# A nanobody against a DUF3710 domain protein, substitution by substitution

The target was a DUF3710 domain-containing protein from *Corynebacterium*, and the binder was a nanobody, numbered here sequentially along its chain. Structures and outcomes alike were computed, not measured, and any of them could be mistaken.

Target sequence: MWPFGKKSDEDKQDIQPEDTTAAEVTTEADAEEDAVPADAREAMMGPFDSHDVDVDELNFSDFASGFVDLGSMHIPLPHEAQVQVEMGETGPKLVHFVTEAGRITPVAFAAPTSGGLWDEVKNEIITGFQQDQLEVSVERGPWGDEIVGVAPNAVMRVIAAEGPRWMMRLVVAGPAETAAQLHKTAHGILARTVVTRSDSPIPAGQSLPVVLPAPMVESLKEAIQAREAELAQQNNPEAGNSAE

Starting binder sequence: DVQLVESGGGLVQPGGSLRLSCAASGRTSDIIVMGWFRQAPGKEREFVVAIDKGGNTDDAVSLEGRFTISRDNAKNTVYLQINSLRPEDTAVYYCASATMTVDFDTEIITLTNYWGQGTLVTVSS

The predicted pose of the binder on its target:
């Protein structure tokens, strides 16, 4: 039970079980005949909707050593990245991908089918960055506008991509010296991410639920139990201490 | 941090068996899963088998149960038993671990991968 996902028996990695409903249409025979269209045909890019792809048949091993399955997001783990989870009172709050170049924080949101959520939200982000005294600019990326905020010791970047009833957002933060590398890594993550939007009624703008992989949950329970036992020993020294 | 050292690779004839070892050192109490991956010449690295703290195992279906992982907790060592070896099993075999730490003051959980240097298995026909 490998918590970063696994890639086994990927002899069919050129075959996607469900041809995408994005702007590109593929056939079940495209695995053999598509070696040539590199210069005239757009590469198929994510983030993908889970209705359009089978995550078990995707192979991004050129970029990532595995995936992190968070329920609403299936995200590639770049080589040498750590996963850090901020816990809230009721469960996971934020998940960060930490690299030597900096940190990338993915969040998926419920969005209207009409689109336009990013256009609404980006003005709030610009205002927030300005209030935090960041030097703000807007750059055009593969999925649309990217918001950049520069501080003396850090560069922040917000990237978003919209899909059916969802919006995927990455917050990218790191030193100026590594900002270009981190930006490239963030694009690689977003291009290979799969978003799962359930039928649950979640208001537009609200984040989609995040679920931790089972091995992490099991080990977290053990860590909590060990911590509680340690604290109980500290608070009851009489058990092992004769007070001498 | 965790360090992983593989051993036991070598040349084997088809139909033979081989046992690989992976010794873990460092902060081994943080390990939640250990496993094996392999990379054949000209191919991408692929999952072989893994074992968690409870002894539950998970293996790649395409390998038809020929690869068995076991663990010696006293030695912080996992083993990969490879049976009925075929020429297509020729690869560099990597040991891997997933570690998890919990910082109760900040309420942050950190999950990190560690990889060994690999050991070569050659199955000559």
């Amino acid at each position: 039970m490998w918590p970063f996902g696994k890639k086994s028996d990927e002899d069919k990695q050129d075959i996607q079980p469900e041809d995408t409903t994005a702007a590109e249409v593929t056939t079940e025979a495209d695995a053999e005949e598509d070696a040539v269209p590199a210069d005239a045909r757009e590469a198929m890019m994510g983030p993908f909707d889970s209705h359009d792809v089978d995550v078990d048949e995707l192979n991004f091993s050129d970029f990532a050593s595995g995936f992190v399955d968070l329920g609403s997001m299936h995200i590639p783990l770049p080589h040498e990245a750590q996963v850090q989870v901020e816990m809230g009172e009721t469960g996971p709050k934020l998940v960060h991908f930490v690299t030597e170049a900096g940190r990338i924080t993915p969040v998926a949101f419920a969005a209207p089918t009409s689109g336009g959520l990013w256009d609404e939200v980006k003005n709030e982000i610009i205002t927030g960055f300005q209030q935090d005294q960041l030097e703000v600019s807007v750059e055009r990326g593969p999925w649309g506008d990217e918001i950049v905020g520069v501080a003396p010791n850090a560069v922040m970047r917000v990237i978003a991509a919209e899909g059916p009833r969802w919006m995927m957002r990455l917050v990218v933060a790191g030193p100026a010296e590594t900002a270009a590398q981190l930006h490239k890594t963030a694009h690689g993550i977003l291009a290979r991410t799969v978003v799962t939007r359930s039928d649950s009624p979640i208001p537009a703008g609200q984040s989609l639920p995040v679920v931790l992989p089972a091995p992490m949950v099991e080990s977290l329970k053990e860590a909590i139990q060990a911590r509680e036992a340690e604290l109980a020993q500290q608070n009851n020294p009489e058990a092992g201490n004769s007070a001498e | 941090d965790v360090q992983l050292v593989e051993s036991g690779g070598g040349l084997v004839q088809p139909g033979g068996s081989l046992r690989l070892s992976c010794a873990a050192s460092g902060r081994t109490s943080d390990i939640i899963v250990m496993g094996w991956f392999r990379q054949a010449p000209g191919k991408e690295r692929e999952f072989v088998v893994a074992i968690d703290k409870g002894g539950n195992t998970d293996d790649a279906v395409s390998l038809e149960g020929r690869f068995t992982i076991s663990r010696d907790n006293a030695k912080n060592t996992v083993y990969l038993q490879i049976n009925s070896l075929r020429p297509e099993d020729t690869a560099v075999y990597y040991c891997a671990s997933a570690t998890m730490t919990v910082d109760f003051d900040t309420e942050i959980i950190t999950l990190t991968n560690y990889w060994g240097q690999g050991t070569l298995v050659t199955v000559s026909s």

The site had three parts: the target's first few residues, Met1 to Lys6; a strand running from Gln82 to Gly88; and a helix from Pro215 to Arg227. The binder's long CDR3 lay along the strand, pairing backbone to backbone with Val83, Val85 and Met87. Its Met100, Val102 and Phe104 covered the helix, while CDR1 and framework residues gathered around Trp2.

## CDR3 along the target's strand

Trial 1 combined T110G, L111D and N113S in CDR3. In the starting design, the baseline here, Thr110 rested on the target's Gln82 and Gln84. Leu111 sat against Phe4 and Met216 and paired through its backbone with Val83, while Asn113 made only slight contact with the target. As far as binding the target goes, the trio was predicted to be severely detrimental, and the baseline stayed. The model no longer settled on a dependable placement for these residues. Putting a charged Asp where a greasy Leu had met Phe4 and Met216 probably contributed, though the trial could not separate the three.

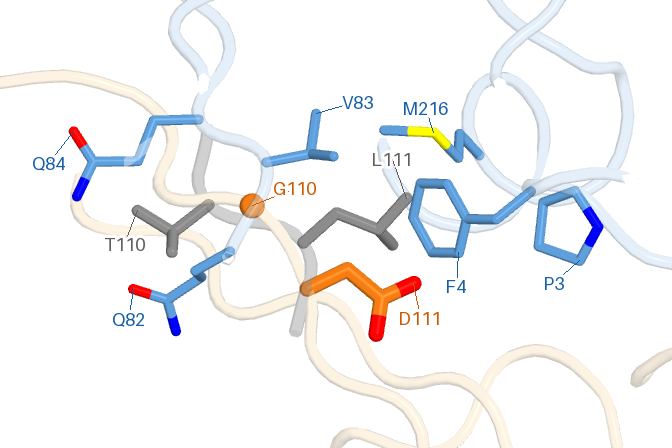
Trial 1: T110G and L111D near the target's Pro3, Phe4, Gln82, Val83, Gln84 and Met216 (blue), with old side chains in gray and new ones in orange. Throughout, dashed lines are the polar contacts of just the one model drawn; some don't hold up in repeat predictions, and the text doesn't count them.

Trial 2 tested A98K, I109M and T112L against the same baseline. Ala98 had touched Trp2, Ile109 had packed on Met87 and Leu220 while pairing with Val85's backbone, and Thr112 had hydrogen-bonded with Gln82. Predicted affinity for the triple variant went down, so it was not carried forward. Lys98 reached Phe4 as well as Trp2, and Met109 added contacts with Leu212 and Met216, but Leu112 only packed on Gln82. Losing that hydrogen bond, which a Leu side chain cannot make, may have been part of the cost.

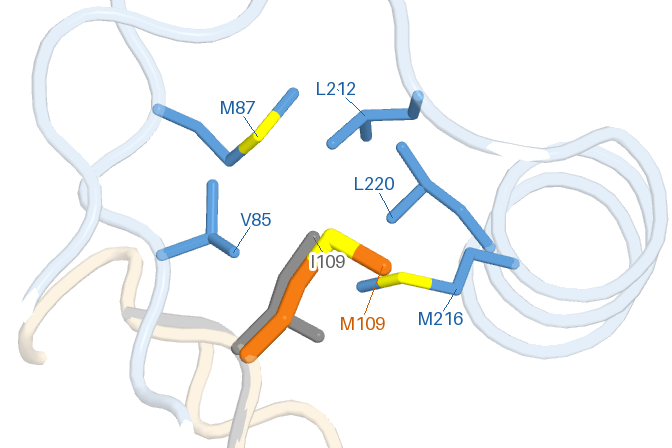
Trial 2: I109M near the target's Val85, Met87, Leu212, Met216 and Leu220.

Trial 3 was a single substitution, E107R. Glu107 had paired through its backbone with Met87, in a stretch of the target that also holds Glu86 and Glu89. Following E107R, the modelled binder–target complex showed improved binding, and this variant became the new baseline. The backbone pairing survived, and Arg107 also packed on Met87. Removing a negative charge from an acidic neighborhood is the likeliest reason.

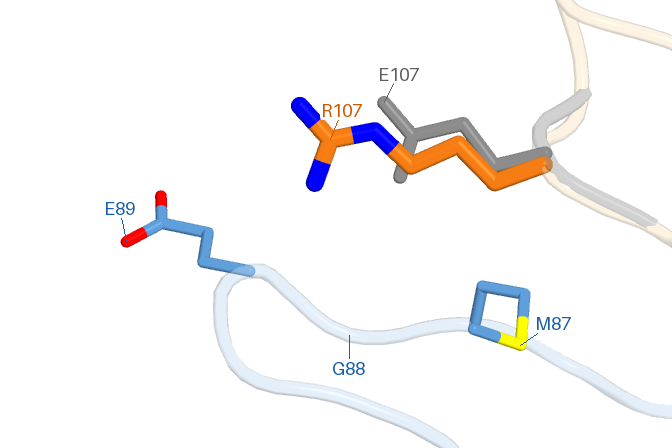
Trial 3: E107R near the target's Met87, Gly88 and Glu89.

## The start of CDR3, beside Trp2

Trial 4 made S97D. Ser97 sat at the edge of the interface, only grazing the target's Trp2. The S97D variant's predicted affinity for the target was maintained, and the baseline was kept. Asp97 grazed Trp2 just as Ser97 had, so a position this marginal probably had little influence.

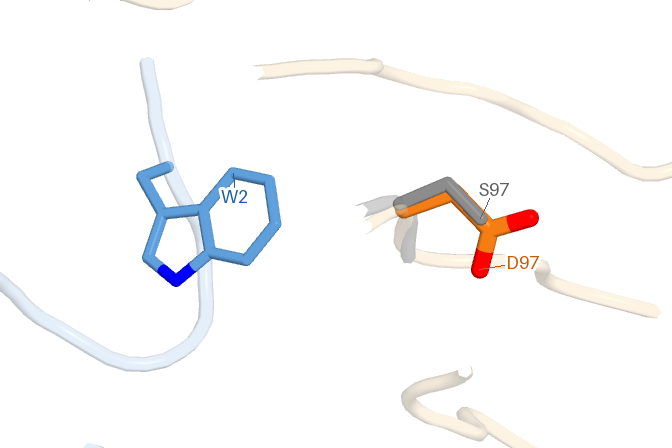
Trial 4: S97D near the target's Trp2.

## CDR1 and the middle of CDR3

Trial 5 joined V33T in CDR1 to I109L and T112S in CDR3. Val33 had packed on Trp2 and Pro215, Ile109 on Met87 and Leu220, and Thr112 had held its hydrogen bond with Gln82. The predicted interaction between the target and the triple variant benefited, and all three substitutions were carried forward. Thr33 kept Trp2 and gained a hydrogen bond to the backbone of Pro3. Leu109 kept its backbone pairing and spread over Val85, Met87, Met216 and Leu220, while Ser112 preserved the bond with Gln82. Elsewhere, Asn113 gained a hydrogen bond with Trp2. The new polar contact at Thr33 may have helped, but the gain belongs to the set.

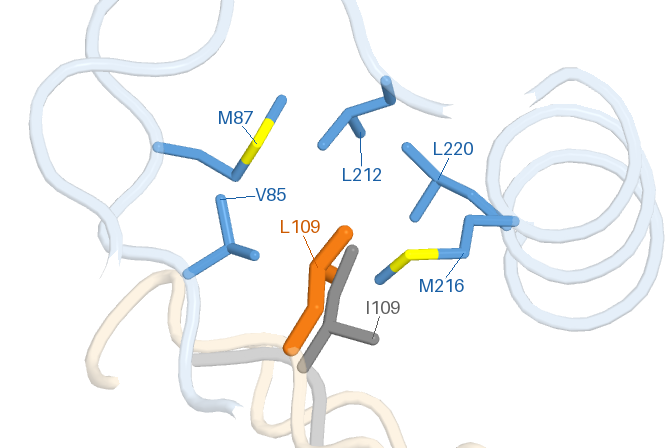
Trial 5: I109L near the target's Val85, Met87, Leu212, Met216 and Leu220.

Trial 6 returned to position 109 with L109V, trimming the side chain that had just been installed. As far as binding the target goes, L109V was predicted to be neutral, and Leu109 stayed in the baseline. Val109 kept the backbone pairing and Leu220 but lost its packing on Val85, Met87 and Met216. The whole pose shifted, with Ile32 gaining Ser219 and losing Phe4. New contacts may have offset the lost ones, since both side chains are greasy and fit the same surroundings.

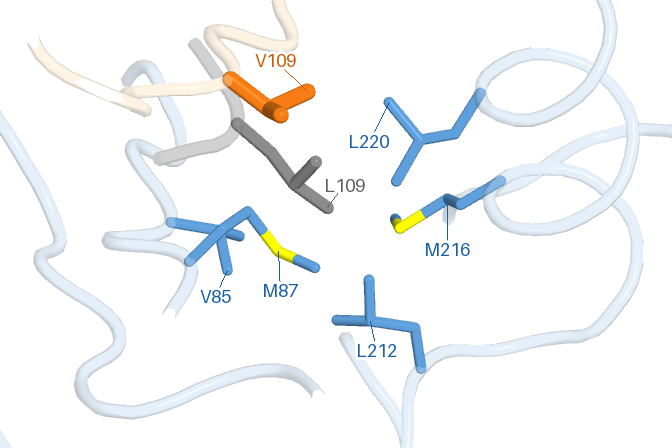
Trial 6: L109V near the target's Val85, Met87, Leu212, Met216 and Leu220.

## CDR2, near Phe4 and Pro215

Trial 7 made D52I. In the starting design Asp52 had sat close to the target's Glu218, like charge near like charge, and in the current baseline it had no steady contact at all. Predicted affinity for the D52I variant went up, and it became the new baseline. Ile52 now packed on Phe4 and Pro215. A greasy side chain suits those two neighbors, and an idle negative charge was gone.

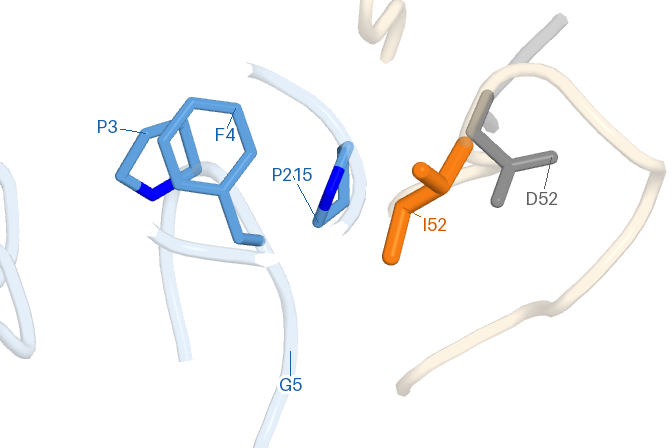
Trial 7: D52I near the target's Pro3, Phe4, Gly5 and Pro215.

## Back along CDR3

Trial 8 made L111G, stripping the side chain that lay against Phe4 and Val83. Following L111G, the computed complex showed badly impaired binding, and the baseline stood. Gly111 still paired with Val83's backbone, but its packing was gone, as was Thr33's hydrogen bond to Pro3. The backbone bond alone was evidently not enough in the model; the greasy side chain seems to have mattered.

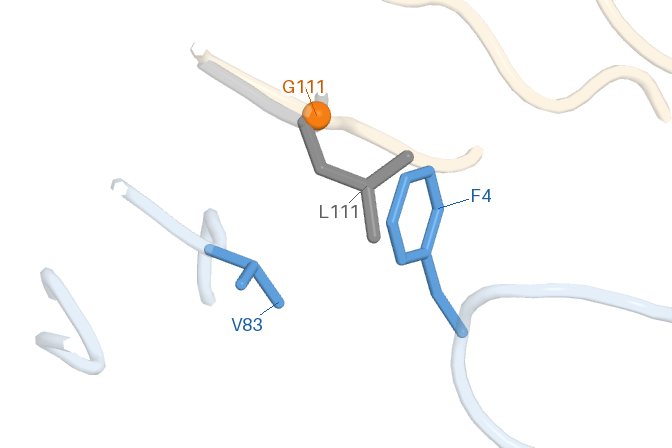
Trial 8: L111G near the target's Phe4 and Val83.

Trial 9 made F104Y. Phe104 had covered Ala223, Ile224 and Arg227 on the target's helix. The F104Y variant's predicted affinity was maintained, so Phe104 remained. Tyr104 still packed on Ile224 and Arg227 and now hydrogen-bonded to the backbone of Ala223, while nearby Val102 lost its contact with Ala223. Keeping the aromatic ring probably kept most of the interaction.

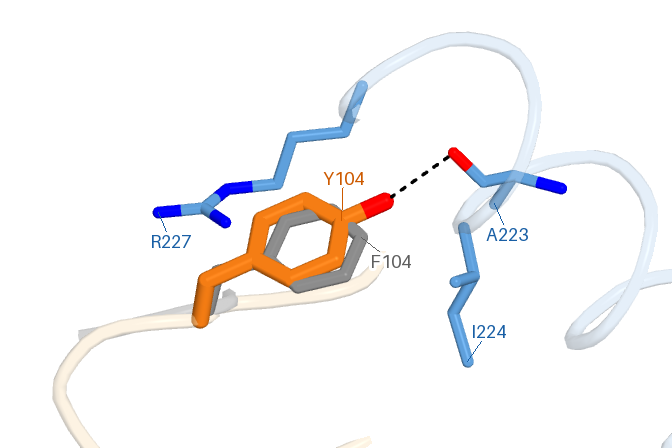
Trial 9: F104Y near the target's Ala223, Ile224 and Arg227.

Trial 10 combined A96P, S97H and T110N. Ala96 had packed on Trp2, Ser97 had grazed it, and Thr110 had rested on Gln82 and Gln84. The predicted interaction between the target and the triple variant suffered, and nothing was carried forward. Pro96 and His97 touched Trp2 much as before, and Asn110 exchanged its packing for a hydrogen bond with Gln84. These contacts do not explain the drop, and the trial does not show which substitution caused it.

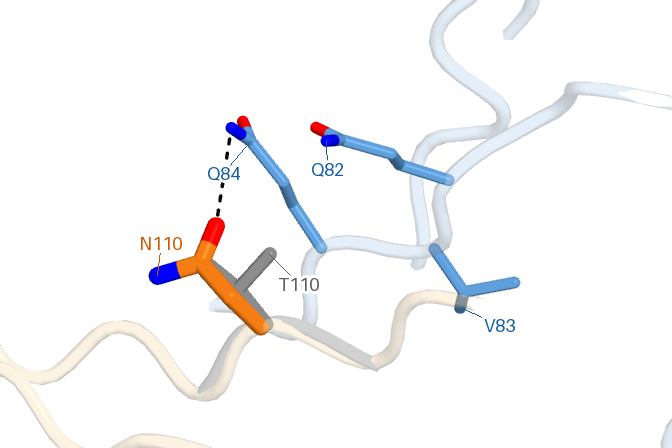
Trial 10: T110N near the target's Gln82, Val83 and Gln84.

Trial 11 paired G35N in CDR1 with L109F and S112Q in CDR3. Gly35 had lain just beside Trp2, Leu109 had packed on Val85, Met87 and Leu220, and Ser112 had bonded with Gln82. As far as binding the target goes, the set was predicted to be strongly detrimental, and the baseline stayed. Phe109 and Gln112 kept their predecessors' contacts, and Asn35 packed on Trp2, yet the pose shifted. Thr33 and Ala50 both lost Trp2, and Thr33 lost its bond to Pro3. Three larger side chains may have crowded the interface, though no single one can be blamed.

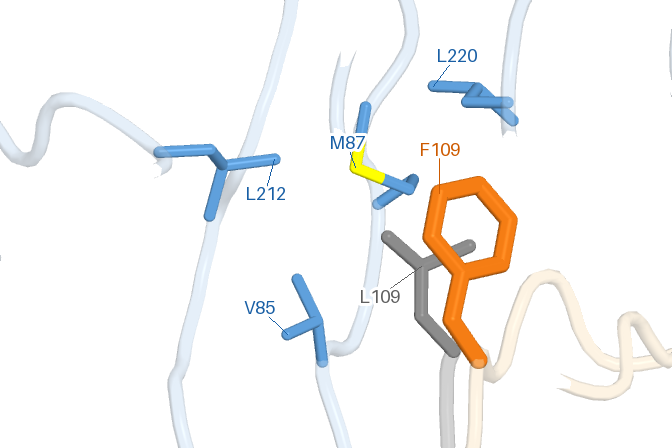
Trial 11: L109F near the target's Val85, Met87, Leu212 and Leu220.

Trial 12 made T110W, a far larger side chain over Gln82 and Gln84. Predicted affinity for the T110W variant stayed the same, and Thr110 was retained. Trp110 kept both glutamines and reached Val98, while Leu109 lost Leu220. The added surface may simply have been balanced by that loss.

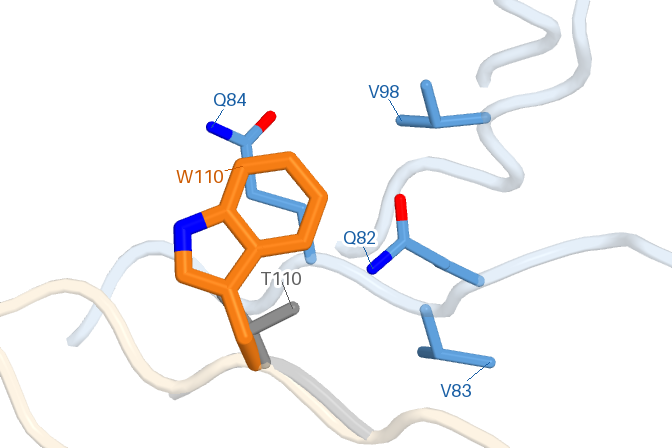
Trial 12: T110W near the target's Gln82, Val83, Gln84 and Val98.

Trial 13 made R107Q, removing the positive charge while leaving a polar side chain. Arg107's remaining steady contact was its backbone pairing with Met87. Following R107Q, the modelled complex showed unchanged binding, and Arg107 stayed. Gln107 made the same pairing, which suggests that being rid of Glu107's negative charge mattered more than gaining a positive one.

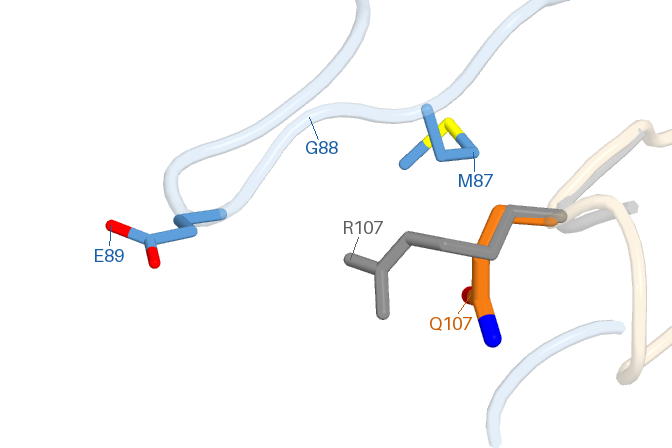
Trial 13: R107Q near the target's Met87, Gly88 and Glu89.

## CDR1 and CDR3 together

Trial 14 combined T33L, D105G and T110E. Thr33 had packed on Trp2 and Pro3 and bonded to Pro3's backbone, Asp105 had no steady contact, and Thr110 had covered Gln82 and Gln84. The triple variant's predicted affinity decreased sharply, and the baseline was kept. The pose shifted: Leu33 moved onto Ser219, Leu220 and Ala223, Glu110 kept only Gln84, and Ile52 lost Phe4. Giving up Thr33's polar contact may have contributed, but the substitutions were not tested separately.

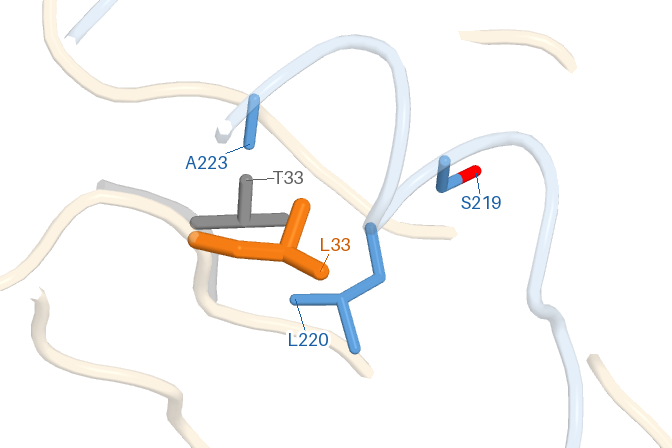
Trial 14: T33L near the target's Ser219, Leu220 and Ala223, with the old binder laid onto the new pose.

## The final design

The overall best was the variant from trial 7, carrying V33T, D52I, E107R, I109L and T112S. Its predicted binding was far stronger than the starting design's.

Final binder sequence: DVQLVESGGGLVQPGGSLRLSCAASGRTSDIITMGWFRQAPGKEREFVVAIIKGGNTDDAVSLEGRFTISRDNAKNTVYLQINSLRPEDTAVYYCASATMTVDFDTRILTLSNYWGQGTLVTVSS

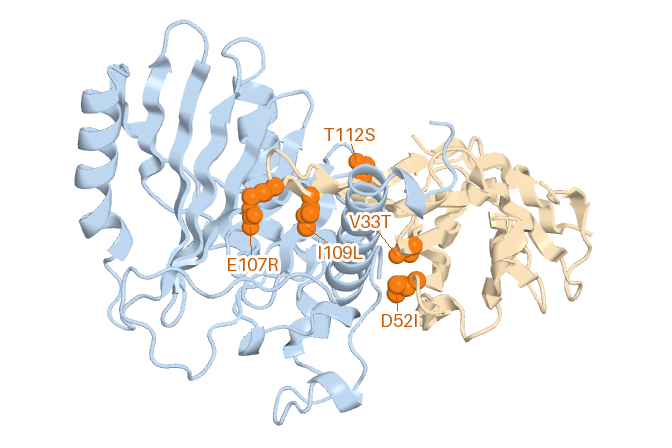
The whole final complex, with the target in pale blue, the binder in pale orange and the side chains that differ from the start as orange spheres.

## What this target wants from a binder

The predictions favor a CDR3 that pairs with the strand through its backbone and fills the space beside it with greasy side chains. Position 111 gave the clearest lesson: keep Leu, because Gly alone was costly and Asp appeared in a set that collapsed. Position 109 accepted Leu or Val equally; Met and Phe appeared only in losing sets, so their own effects remain unknown.

Position 107 favored losing its negative charge, with Arg and Gln equivalent. Position 52 favored greasy Ile over Asp, beside Phe4 and Pro215. Facing the helix, position 104 wanted an aromatic ring, either Phe or Tyr.

Other lessons are softer. Thr33 and Ser112 arrived in a winning set, which hints at a small hydroxyl side chain at each. Position 110 tolerated Thr or Trp, while Gly, Asn and Glu appeared only in losing sets. The predictions advise against acidic side chains near the target's glutamates, against hollowing out position 111, and against assuming that extra bulk or extra contacts will bring tighter binding.